# Reading the binding face of D-ribose pyranase, one change at a time

How does a small helical protein hold a surface that is greasy in one spot and charged in the next? That is the problem posed by this site on bacterial D-ribose pyranase, an enzyme that helps interconvert the ring forms of ribose. Structures and binding outcomes alike are computed here, not measured.

Target sequence: MKEVGMLNAEISYAISRLGHMDEIIICDAGFPIPLGVKTIDISLAPNKPTLVEVLSELLKYFSVERAILADETRKLNPTRFNDIIGLFDKSVEVETISHAELKQRSRSVKAVVRTGDFTAYSNVLLVSGAGSRWYVEER

The target's loops offer nonpolar surface at F31, P32, I33, P46 and F118. Close by sit charged side chains: D41, K103 and R114. A binder has to cover the first group without leaving the second unanswered.

The starting binder, an 81-residue minibinder, meets this site with its second and third helices.

Starting binder: SPFTEEEMLRIAAAAARAYFAEEPDADLDDFMDDFHPLLSEKIRALMEAGEYDEGERYFLQLKYIGQNYERFVARLEAALQ

In silico complex, binder last:
């Protein structure tokens, strides 16, 4: 049996297919996912898992260059906002847009991962980036 | 037991009528953005009070709405007419 790494097969499949600049959303239990967008529902029970738990595990296996959250998260749930942005390496660009814009942006992402988190506005869009192992050969 | 979709619609419609009484120029998406944190607070209060079964009912409503958003909003609009 697989005993290490990303154990969830659907999440592993989704992140392995992301190229540079491809986007994925990790969302709360109530985020309105558009029809036709690939949904990976891992919500087991209320706050199981939380968004922070999922994101913390995901970032071990996936390079992010930009994270996009809602303005509403920063304004209305600042503790949750800070918990989320605190998971990212300093090199990751953190940006906010309106919740309405985030909902619109979700139409074009490669997948959405639904968590059991029920704190409102607990959503983050992740932009896939090249990690430090990538290099350009000098000539 | 989870709420049925008809029960969910009745709960949402009651909240929507109260919302639009105070925000007559708002649209249904404005209401839904208000309703989500309203449900989140309801779940939190019930869980803190030890009312876990009732809290789970509202959690499943929150999740159902997120999973079926466009259909739910269309049915809510019809119910408000």
């Amino acid at each position: 049996m697989k005993e290490v790494g990303m154990l969830n097969a659907e999440i592993s499949y989704a992140i392995s297919r992301l190229g540079h600049m491809d986007e994925i959303i990790i969302c709360d239990a109530g985020f309105p996912i558009p029809l036709g967008v690939k949904t990976i529902d891992i919500s087991l029970a209320p706050n199981k898992p939380t968004l922070v738990e999922v994101l913390s595990e995901l970032l071990k296996y996936f390079s992010v260059e930009r994270a996009i959250l809602a303005d509403e998260t920063r304004k209305l749930n600042p503790t949750r906002f800070n918990d989320i942005i605190g998971l990212f390496d300093k090199s990751v660009e953190v940006e906010t847009i309106s919740h309405a814009e985030l909902k619109q942006r979700s139409r074009s992402v490669k997948a959405v991962v639904r968590t059991g988190d029920f704190t409102a506005y607990s959503n983050v869009l992740l932009v896939s980036g090249a990690g430090s192992r990538w290099y350009v050969e000098e000539r | 037991s989870p709420f049925t979709e008809e029960e969910m619609l009745r709960i949402a419609a009651a909240a929507a009528r109260a919302y639009f009484a105070e925000e007559p120029d708002a649209d249904l998406d404005d209401f839904m953005d208000d309703f989500h944190p309203l449900l989140s607070e309801k779940i939190r209060a019930l869980m803190e009070a030890g009312e876990y079964d009732e809290g789970e009912r509202y959690f499943l409503q929150l999740k159902y709405i997120g999973q079926n958003y466009e259909r739910f909003v269309a049915r809510l609009e019809a119910a408000l007419q």

Each candidate below is compared with the parent sequence, meaning the best design so far.

## 1. Q61V + K63A + A78E

Would this variant be a stronger or a weaker candidate for binding the target? On the binder's third helix, K63 forms a salt bridge with the target's D41, hydrogen-bonds to S43 and packs against R114. Q61 and A78 have no steady target contact.

Weaker, by a large predicted margin, so the parent sequence stays. The new side chains have no reliably predicted position. Alanine cannot replace lysine's charge, a likely factor, but three changes came together and the blame cannot be divided yet.

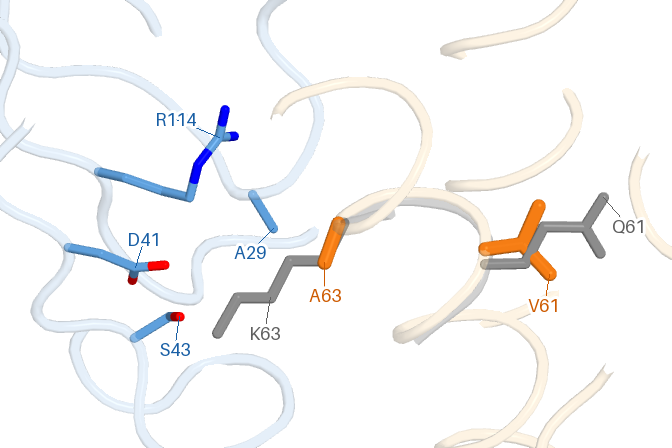
Close-up of K63A and Q61V, with old side chains gray, new ones orange and the target's A29, D41, S43 and R114 blue. The close-ups each come from a single predicted structure, whose polar contacts are dashed; the discussion ignores those that don't recur across predictions.

## 2. F59W + Q67A + A79R

Any binding penalty from these three changes on helix 3? F59 packs on the target's A29, A45, P46, G116 and F118. Q67 hydrogen-bonds to D41, and A79 touches nothing steadily.

None; the prediction is a bonus, and all three changes carry forward. W59 keeps the old contacts, adds S43 and hydrogen-bonds to the backbone of G116. A67 retains only a faint contact with R114, and R79 has none. Tryptophan's larger aromatic surface plausibly helps, though nothing here separates it from its companions.

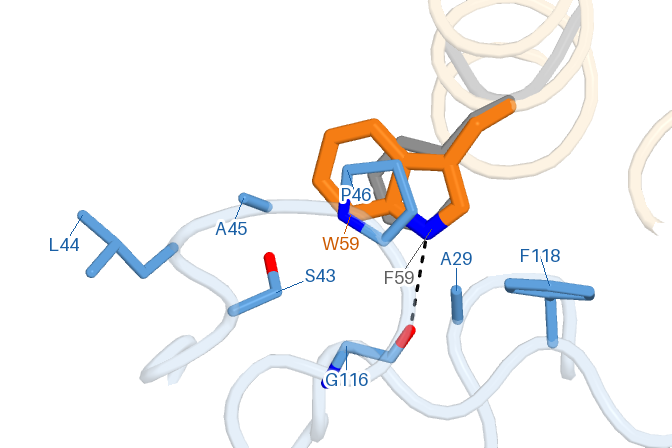
Close-up of F59W beside the target's A29, S43, L44, A45, P46, G116 and F118.

## 3. R44Q + Q61V + K63A

Which direction does binding move with this trio? R44, on helix 2, only grazes the target's F118. Q61 has no steady contact, while K63 still holds D41, S43 and R114.

Downward, and far, in the prediction; the parent sequence is kept. No dependable placement emerges for the replacements. Losing the positive charge opposite D41 again offers a reasonable explanation, but not an isolated one.

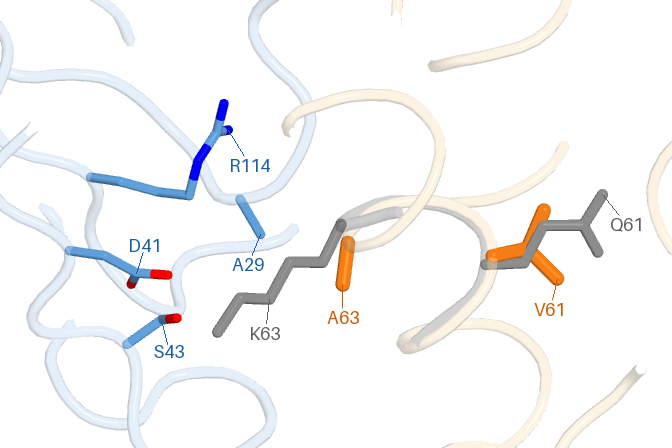
Close-up of K63A and Q61V laid onto the earlier design's pose, with the target's A29, D41, S43 and R114.

## 4. G66S

How would you classify the effect of G66S on interface affinity: enhancing, neutral or detrimental? G66, on helix 3, works through its backbone, which hydrogen-bonds to the target's R114 and to the backbone of I33.

Detrimental, with a large predicted loss, so glycine stays. The serine has no trustworthy modelled contacts. It does add a side chain where there was none, and a tight fit against the target may not allow the extra bulk.

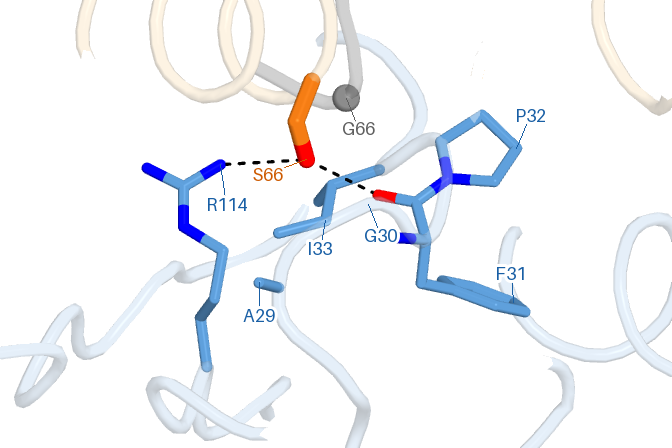
Close-up of G66S with the target's A29, G30, F31, P32, I33 and R114.

## 5. D33N

Would the D33N variant be a stronger or a weaker candidate? On helix 2, D33 forms a salt bridge with the target's K103, while its backbone hydrogen-bonds to Y121.

Much weaker, according to the prediction, and the parent sequence is unchanged. Asparagine is close to aspartate in size but carries no charge. With no firm pose to inspect, the lost salt bridge is the likeliest reason.

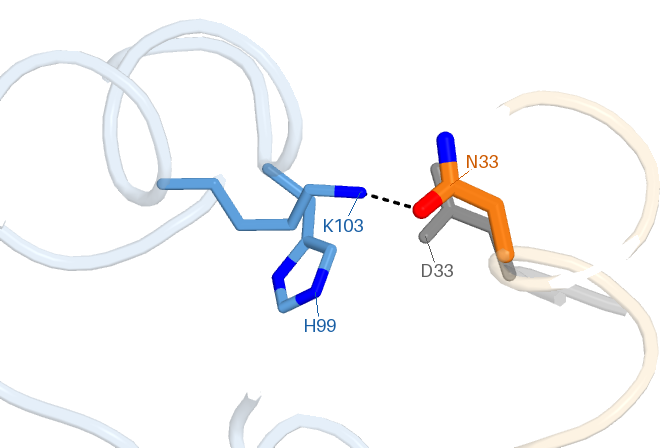
Close-up of D33N with the target's H99 and K103.

## 6. E48D

Any binding penalty from E48D? This helix 2 residue has no steady contact with the target, and the change keeps its negative charge while shortening the side chain.

None; it's a predicted gain, and D48 joins the parent sequence. D48 still touches nothing steadily. Elsewhere on the binder, R44 now packs on F118 and hydrogen-bonds to T119, and E56 packs on P46. How so small a change produces this is not clear from the contacts.

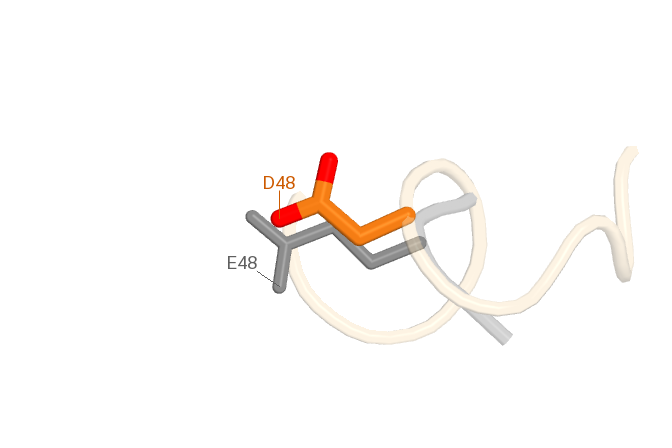
Close-up of E48D, where no target residue is close enough to be drawn.

## 7. E41Q + R44Q + K63A

Which way does binding move when three charged side chains lose their charge? E41 has no steady contact. R44 packs on the target's F118 and bonds to T119, and K63 keeps its links to D41, S43 and R114.

Sharply downward, the prediction says, and none of the changes is kept. The variant has no pose firm enough to read. Both R44 and K63 give up contacts, so this candidate alone cannot say which matters more.

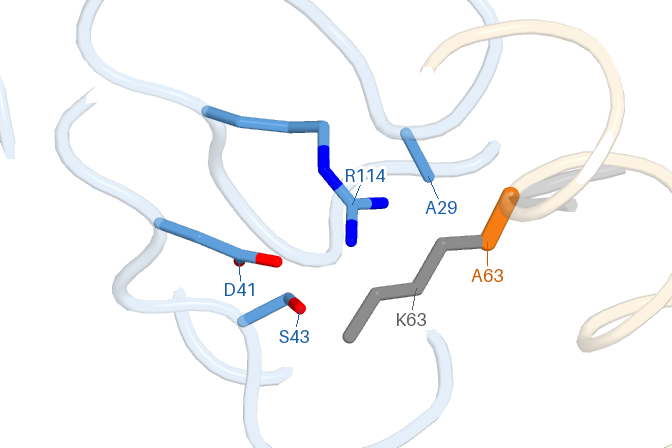
Close-up of K63A with the target's A29, D41, S43 and R114.

## 8. K63A

Is K63A, now on its own, enhancing, neutral or detrimental for affinity? The lysine's partners are the same: a salt bridge to the target's D41, a hydrogen bond to S43 and packing on R114.

Detrimental, and heavily so by prediction; lysine remains. Although the alanine cannot be placed with confidence, this single change is enough to cause a large drop. A short, uncharged side chain cannot answer D41, which probably accounts for much of it.

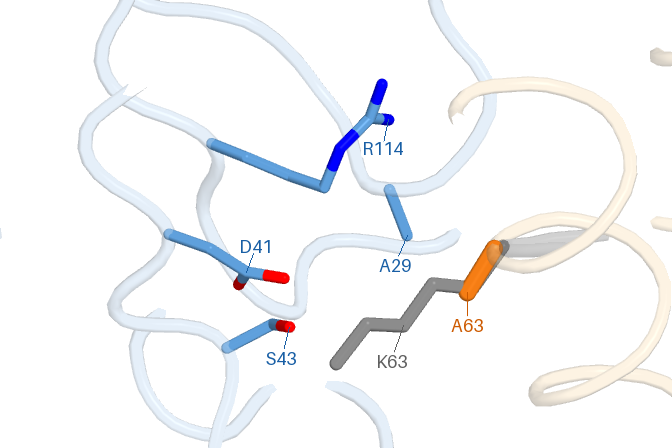
Close-up of K63A laid onto the earlier design's pose, with the target's A29, D41, S43 and R114.

## 9. P37V + R44Q + K63A

Would this variant be stronger or weaker? P37, on helix 2, lightly meets the target's A120 and Y121. R44 contacts F118 and T119, and K63 contacts D41, S43 and R114.

Weaker again, with a large predicted deficit, so the parent sequence holds. This time there are contacts to read. V37 packs on Y121, Q44 keeps F118 but not T119, and A63 merely brushes A29 and R114. E70 gains a salt bridge with R107, while E56 loses P46 and G66 loses its bond to R114. The result fits the cost of K63A seen alone.

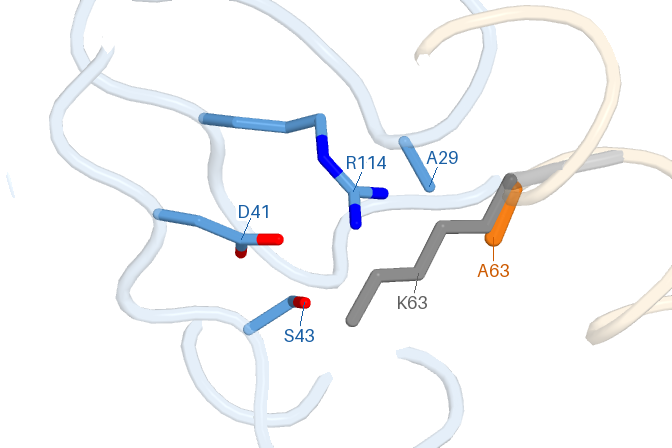
Close-up of K63A with the target's A29, D41, S43 and R114.

## 10. L62Q

Any binding penalty from L62Q? The leucine sits on helix 3 and packs against the target's G30 and F118.

Yes, a large one in the prediction, and leucine is retained. The glutamine's contacts cannot be modelled reliably. Its polar end is probably a poor match for the nonpolar surface that leucine covers.

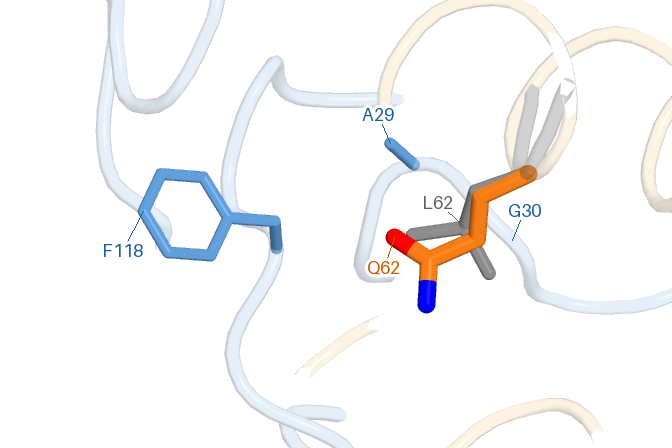
Close-up of L62Q laid onto the earlier design's pose, with the target's A29, G30 and F118.

## 11. G66S

Which direction does binding move with G66S now that D48 is in the parent sequence? The glycine's backbone still bonds to the target's I33 and R114.

Far downward once more, as predicted, and the change is dropped. No clear pose comes with it. The new background does not rescue serine, which is consistent with a position that has little room for a side chain.

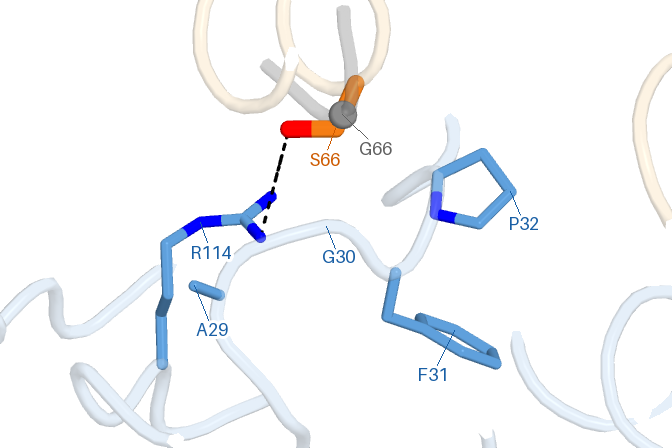
Close-up of G66S with the target's A29, G30, F31, P32 and R114.

## 12. R10E + P37V + R44Q

Enhancing, neutral or detrimental? R10, on helix 1, has no steady target contact. P37 lightly touches A120 and Y121, and R44 packs on F118 and bonds to T119.

Neutral: predicted binding is about the same, and the parent sequence stays as it is. E10 remains without contact, V37 packs on Y121, and Q44 still packs on F118 without the bond to T119. That bond may therefore be worth little, unless a companion change makes up for its loss.

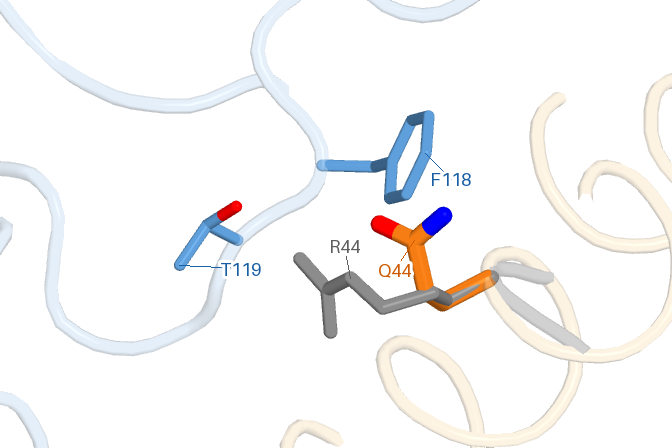
Close-up of R44Q with the target's F118 and T119.

## 13. R44Q + Q61V + K63A

Would this trio, met before, be stronger or weaker on the newer parent sequence? R44 now has fuller contact with the target's F118 and T119. K63 holds D41, S43 and R114, and Q61 has no steady partner.

Weaker by far, in the prediction, and nothing is carried forward. The replacements again lack a reliable position. K63A alone was costly, so it probably weighs heavily here, while Q61V remains unjudged.

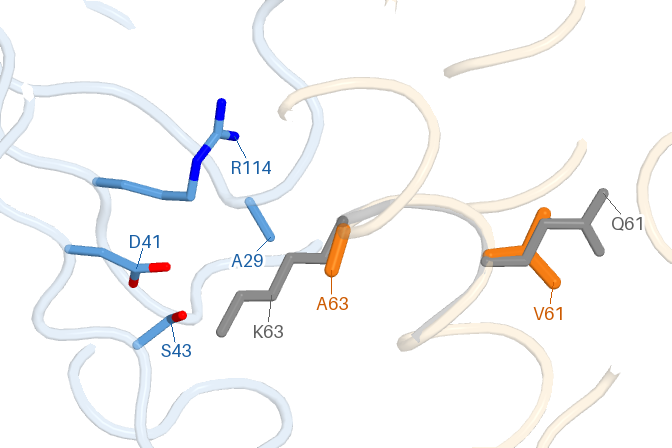
Close-up of K63A and Q61V laid onto the earlier design's pose, with the target's A29, D41, S43 and R114.

## 14. D33Y + H36Y + L62Y

Any penalty from placing three tyrosines at the interface? D33 pairs with the target's K103, and its backbone bonds to Y121. H36 packs on G30 and A120, and L62 on G30 and F118.

Yes, a severe one by prediction, so all three original residues stay. No confident arrangement of the tyrosines emerges. Tyrosine lacks aspartate's negative charge, which may contribute, but the three effects cannot be separated.

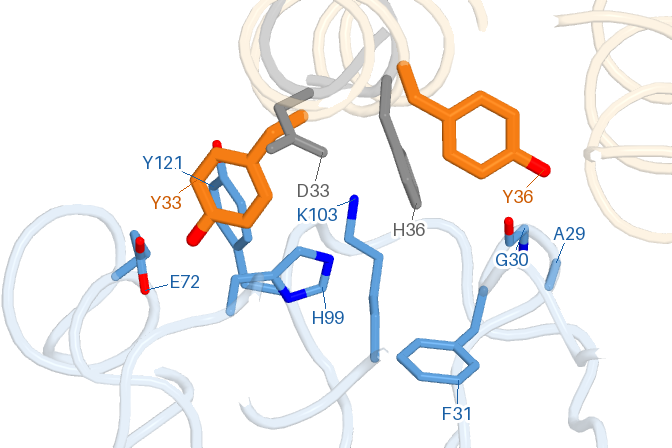
Close-up of D33Y and H36Y with the target's A29, G30, F31, E72, H99, K103 and Y121.

## 15. E70L

Which direction does binding move with E70L? This helix 3 glutamate makes only slight contact with the target's L35.

Steeply downward, in the prediction, and glutamate is kept. The leucine has no dependable pose, and so faint an original contact does not explain so large a loss.

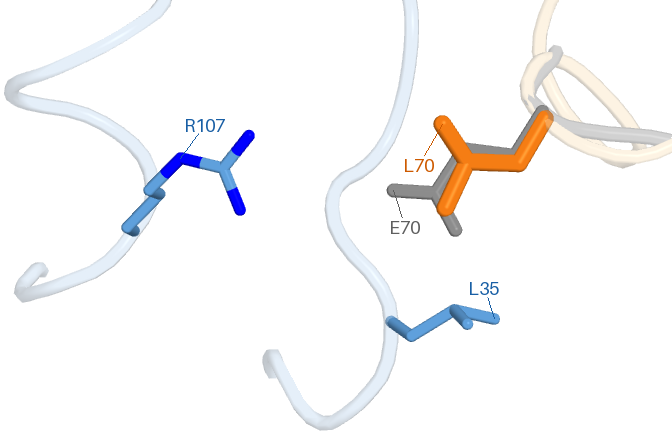
Close-up of E70L laid onto the earlier design's pose, with the target's L35 and R107.

## 16. E56N

How does E56N affect interface affinity: enhancing, neutral or detrimental? E56, on helix 3, packs on the target's P46.

Detrimental, with a large predicted drop, and the parent sequence stands. N56 just skims P46. Asparagine is shorter, which fits the reduced contact, though that seems a small loss for so big an effect.

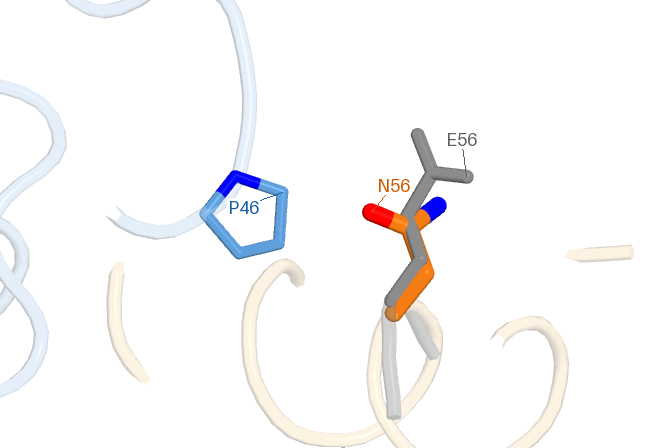
Close-up of E56N with the target's P46.

## 17. S40F

Would the S40F variant be stronger or weaker? On helix 2, the serine side chain hydrogen-bonds to the backbone of the target's F118 and also packs on A120.

Much weaker, it is predicted, so serine remains. There is no sound pose for the phenylalanine. It is far bulkier than serine and cannot make that hydrogen bond, and either difference could matter.

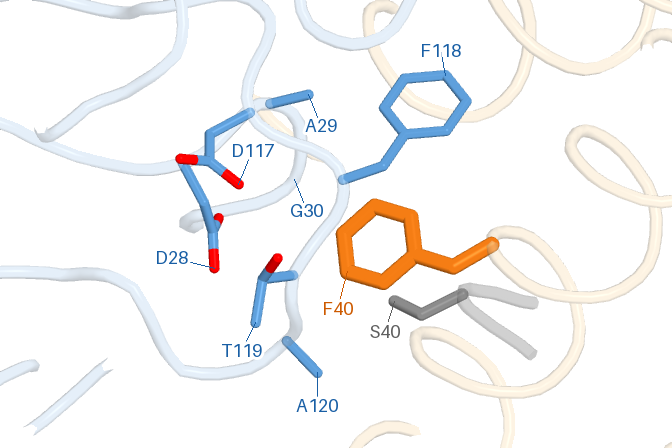
Close-up of S40F with the target's D28, A29, G30, D117, F118, T119 and A120.

## 18. D33Y + I43W + K63H

Any binding penalty from this set? D33 pairs with the target's K103, I43 on helix 2 packs on F118, and K63 pairs with D41 while touching S43 and R114.

Yes, a large predicted penalty, and no change is adopted. The new contacts cannot be read. Tyrosine gives up a negative charge and histidine is usually uncharged, so both salt bridges are probably weakened or lost. The effect of I43W stays hidden.

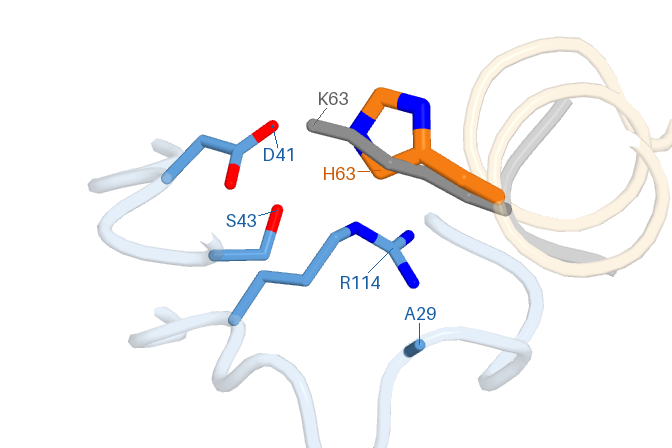
Close-up of K63H laid onto the earlier design's pose, with the target's A29, D41, S43 and R114.

## 19. I43S + E56D + G66S

Which direction does binding move here? I43 packs on the target's F118, E56 packs on P46, and the backbone of G66 bonds to I33 and R114.

Far downward, by prediction, and the parent sequence is unchanged. No reliable pose is available. G66S was already costly alone, so it may suffice; what I43S and E56D add is unknown.

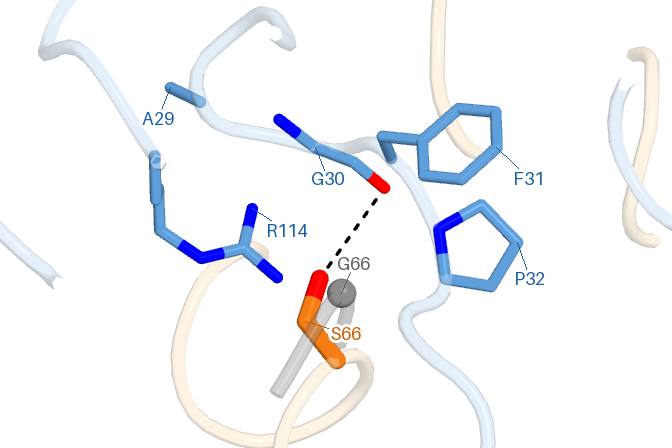
Close-up of G66S with the target's A29, G30, F31, P32 and R114.

## The best design

The best design carries F59W + Q67A + A79R + E48D and is predicted to bind far better than the starting binder.

Best design: SPFTEEEMLRIAAAAARAYFAEEPDADLDDFMDDFHPLLSEKIRALMDAGEYDEGERYWLQLKYIGANYERFVARLEARLQ

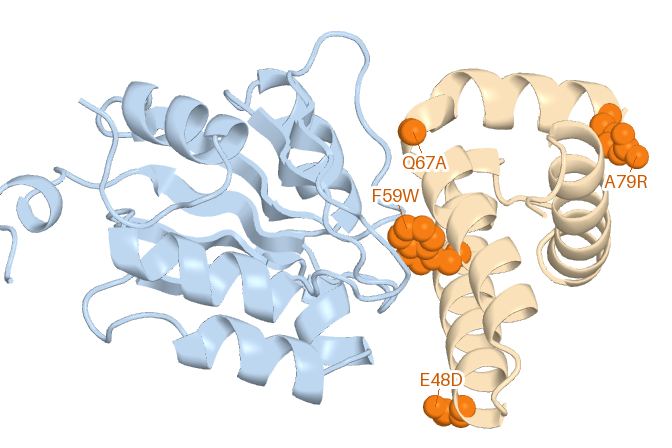
The whole final complex, with the target pale blue, the binder pale orange and the side chains that differ from the start shown as orange spheres.

## What this target wants from a binder

The predictions favor a binder that answers charge with charge. Position 63 wants a lysine facing the target's D41, and position 33 an aspartate facing K103; removing either charge alone is predicted to be very costly.

Between these charges, the binder needs a close nonpolar fit. Leucine suits position 62, against G30 and F118, where a polar glutamine fares badly. A large aromatic at 59 looks promising across A45, P46 and F118, although tryptophan was only tried alongside two other changes. I43 also packs on F118, but its replacements were never tested alone.

Small residues matter too. Position 66 favors glycine, and position 40 favors serine over bulky phenylalanine. Glutamate is favored over the single replacements tried at 56 and 70, for reasons the contacts leave partly or wholly open.

Positions 37 and 44 look more forgiving, since valine and glutamine there, together with R10E, left predicted binding level. E48D shows that a residue without direct contact can still shift the prediction. What to avoid, then, is losing the charges at 33 and 63, adding a side chain at 66, bulk at 40, or polarity at 62.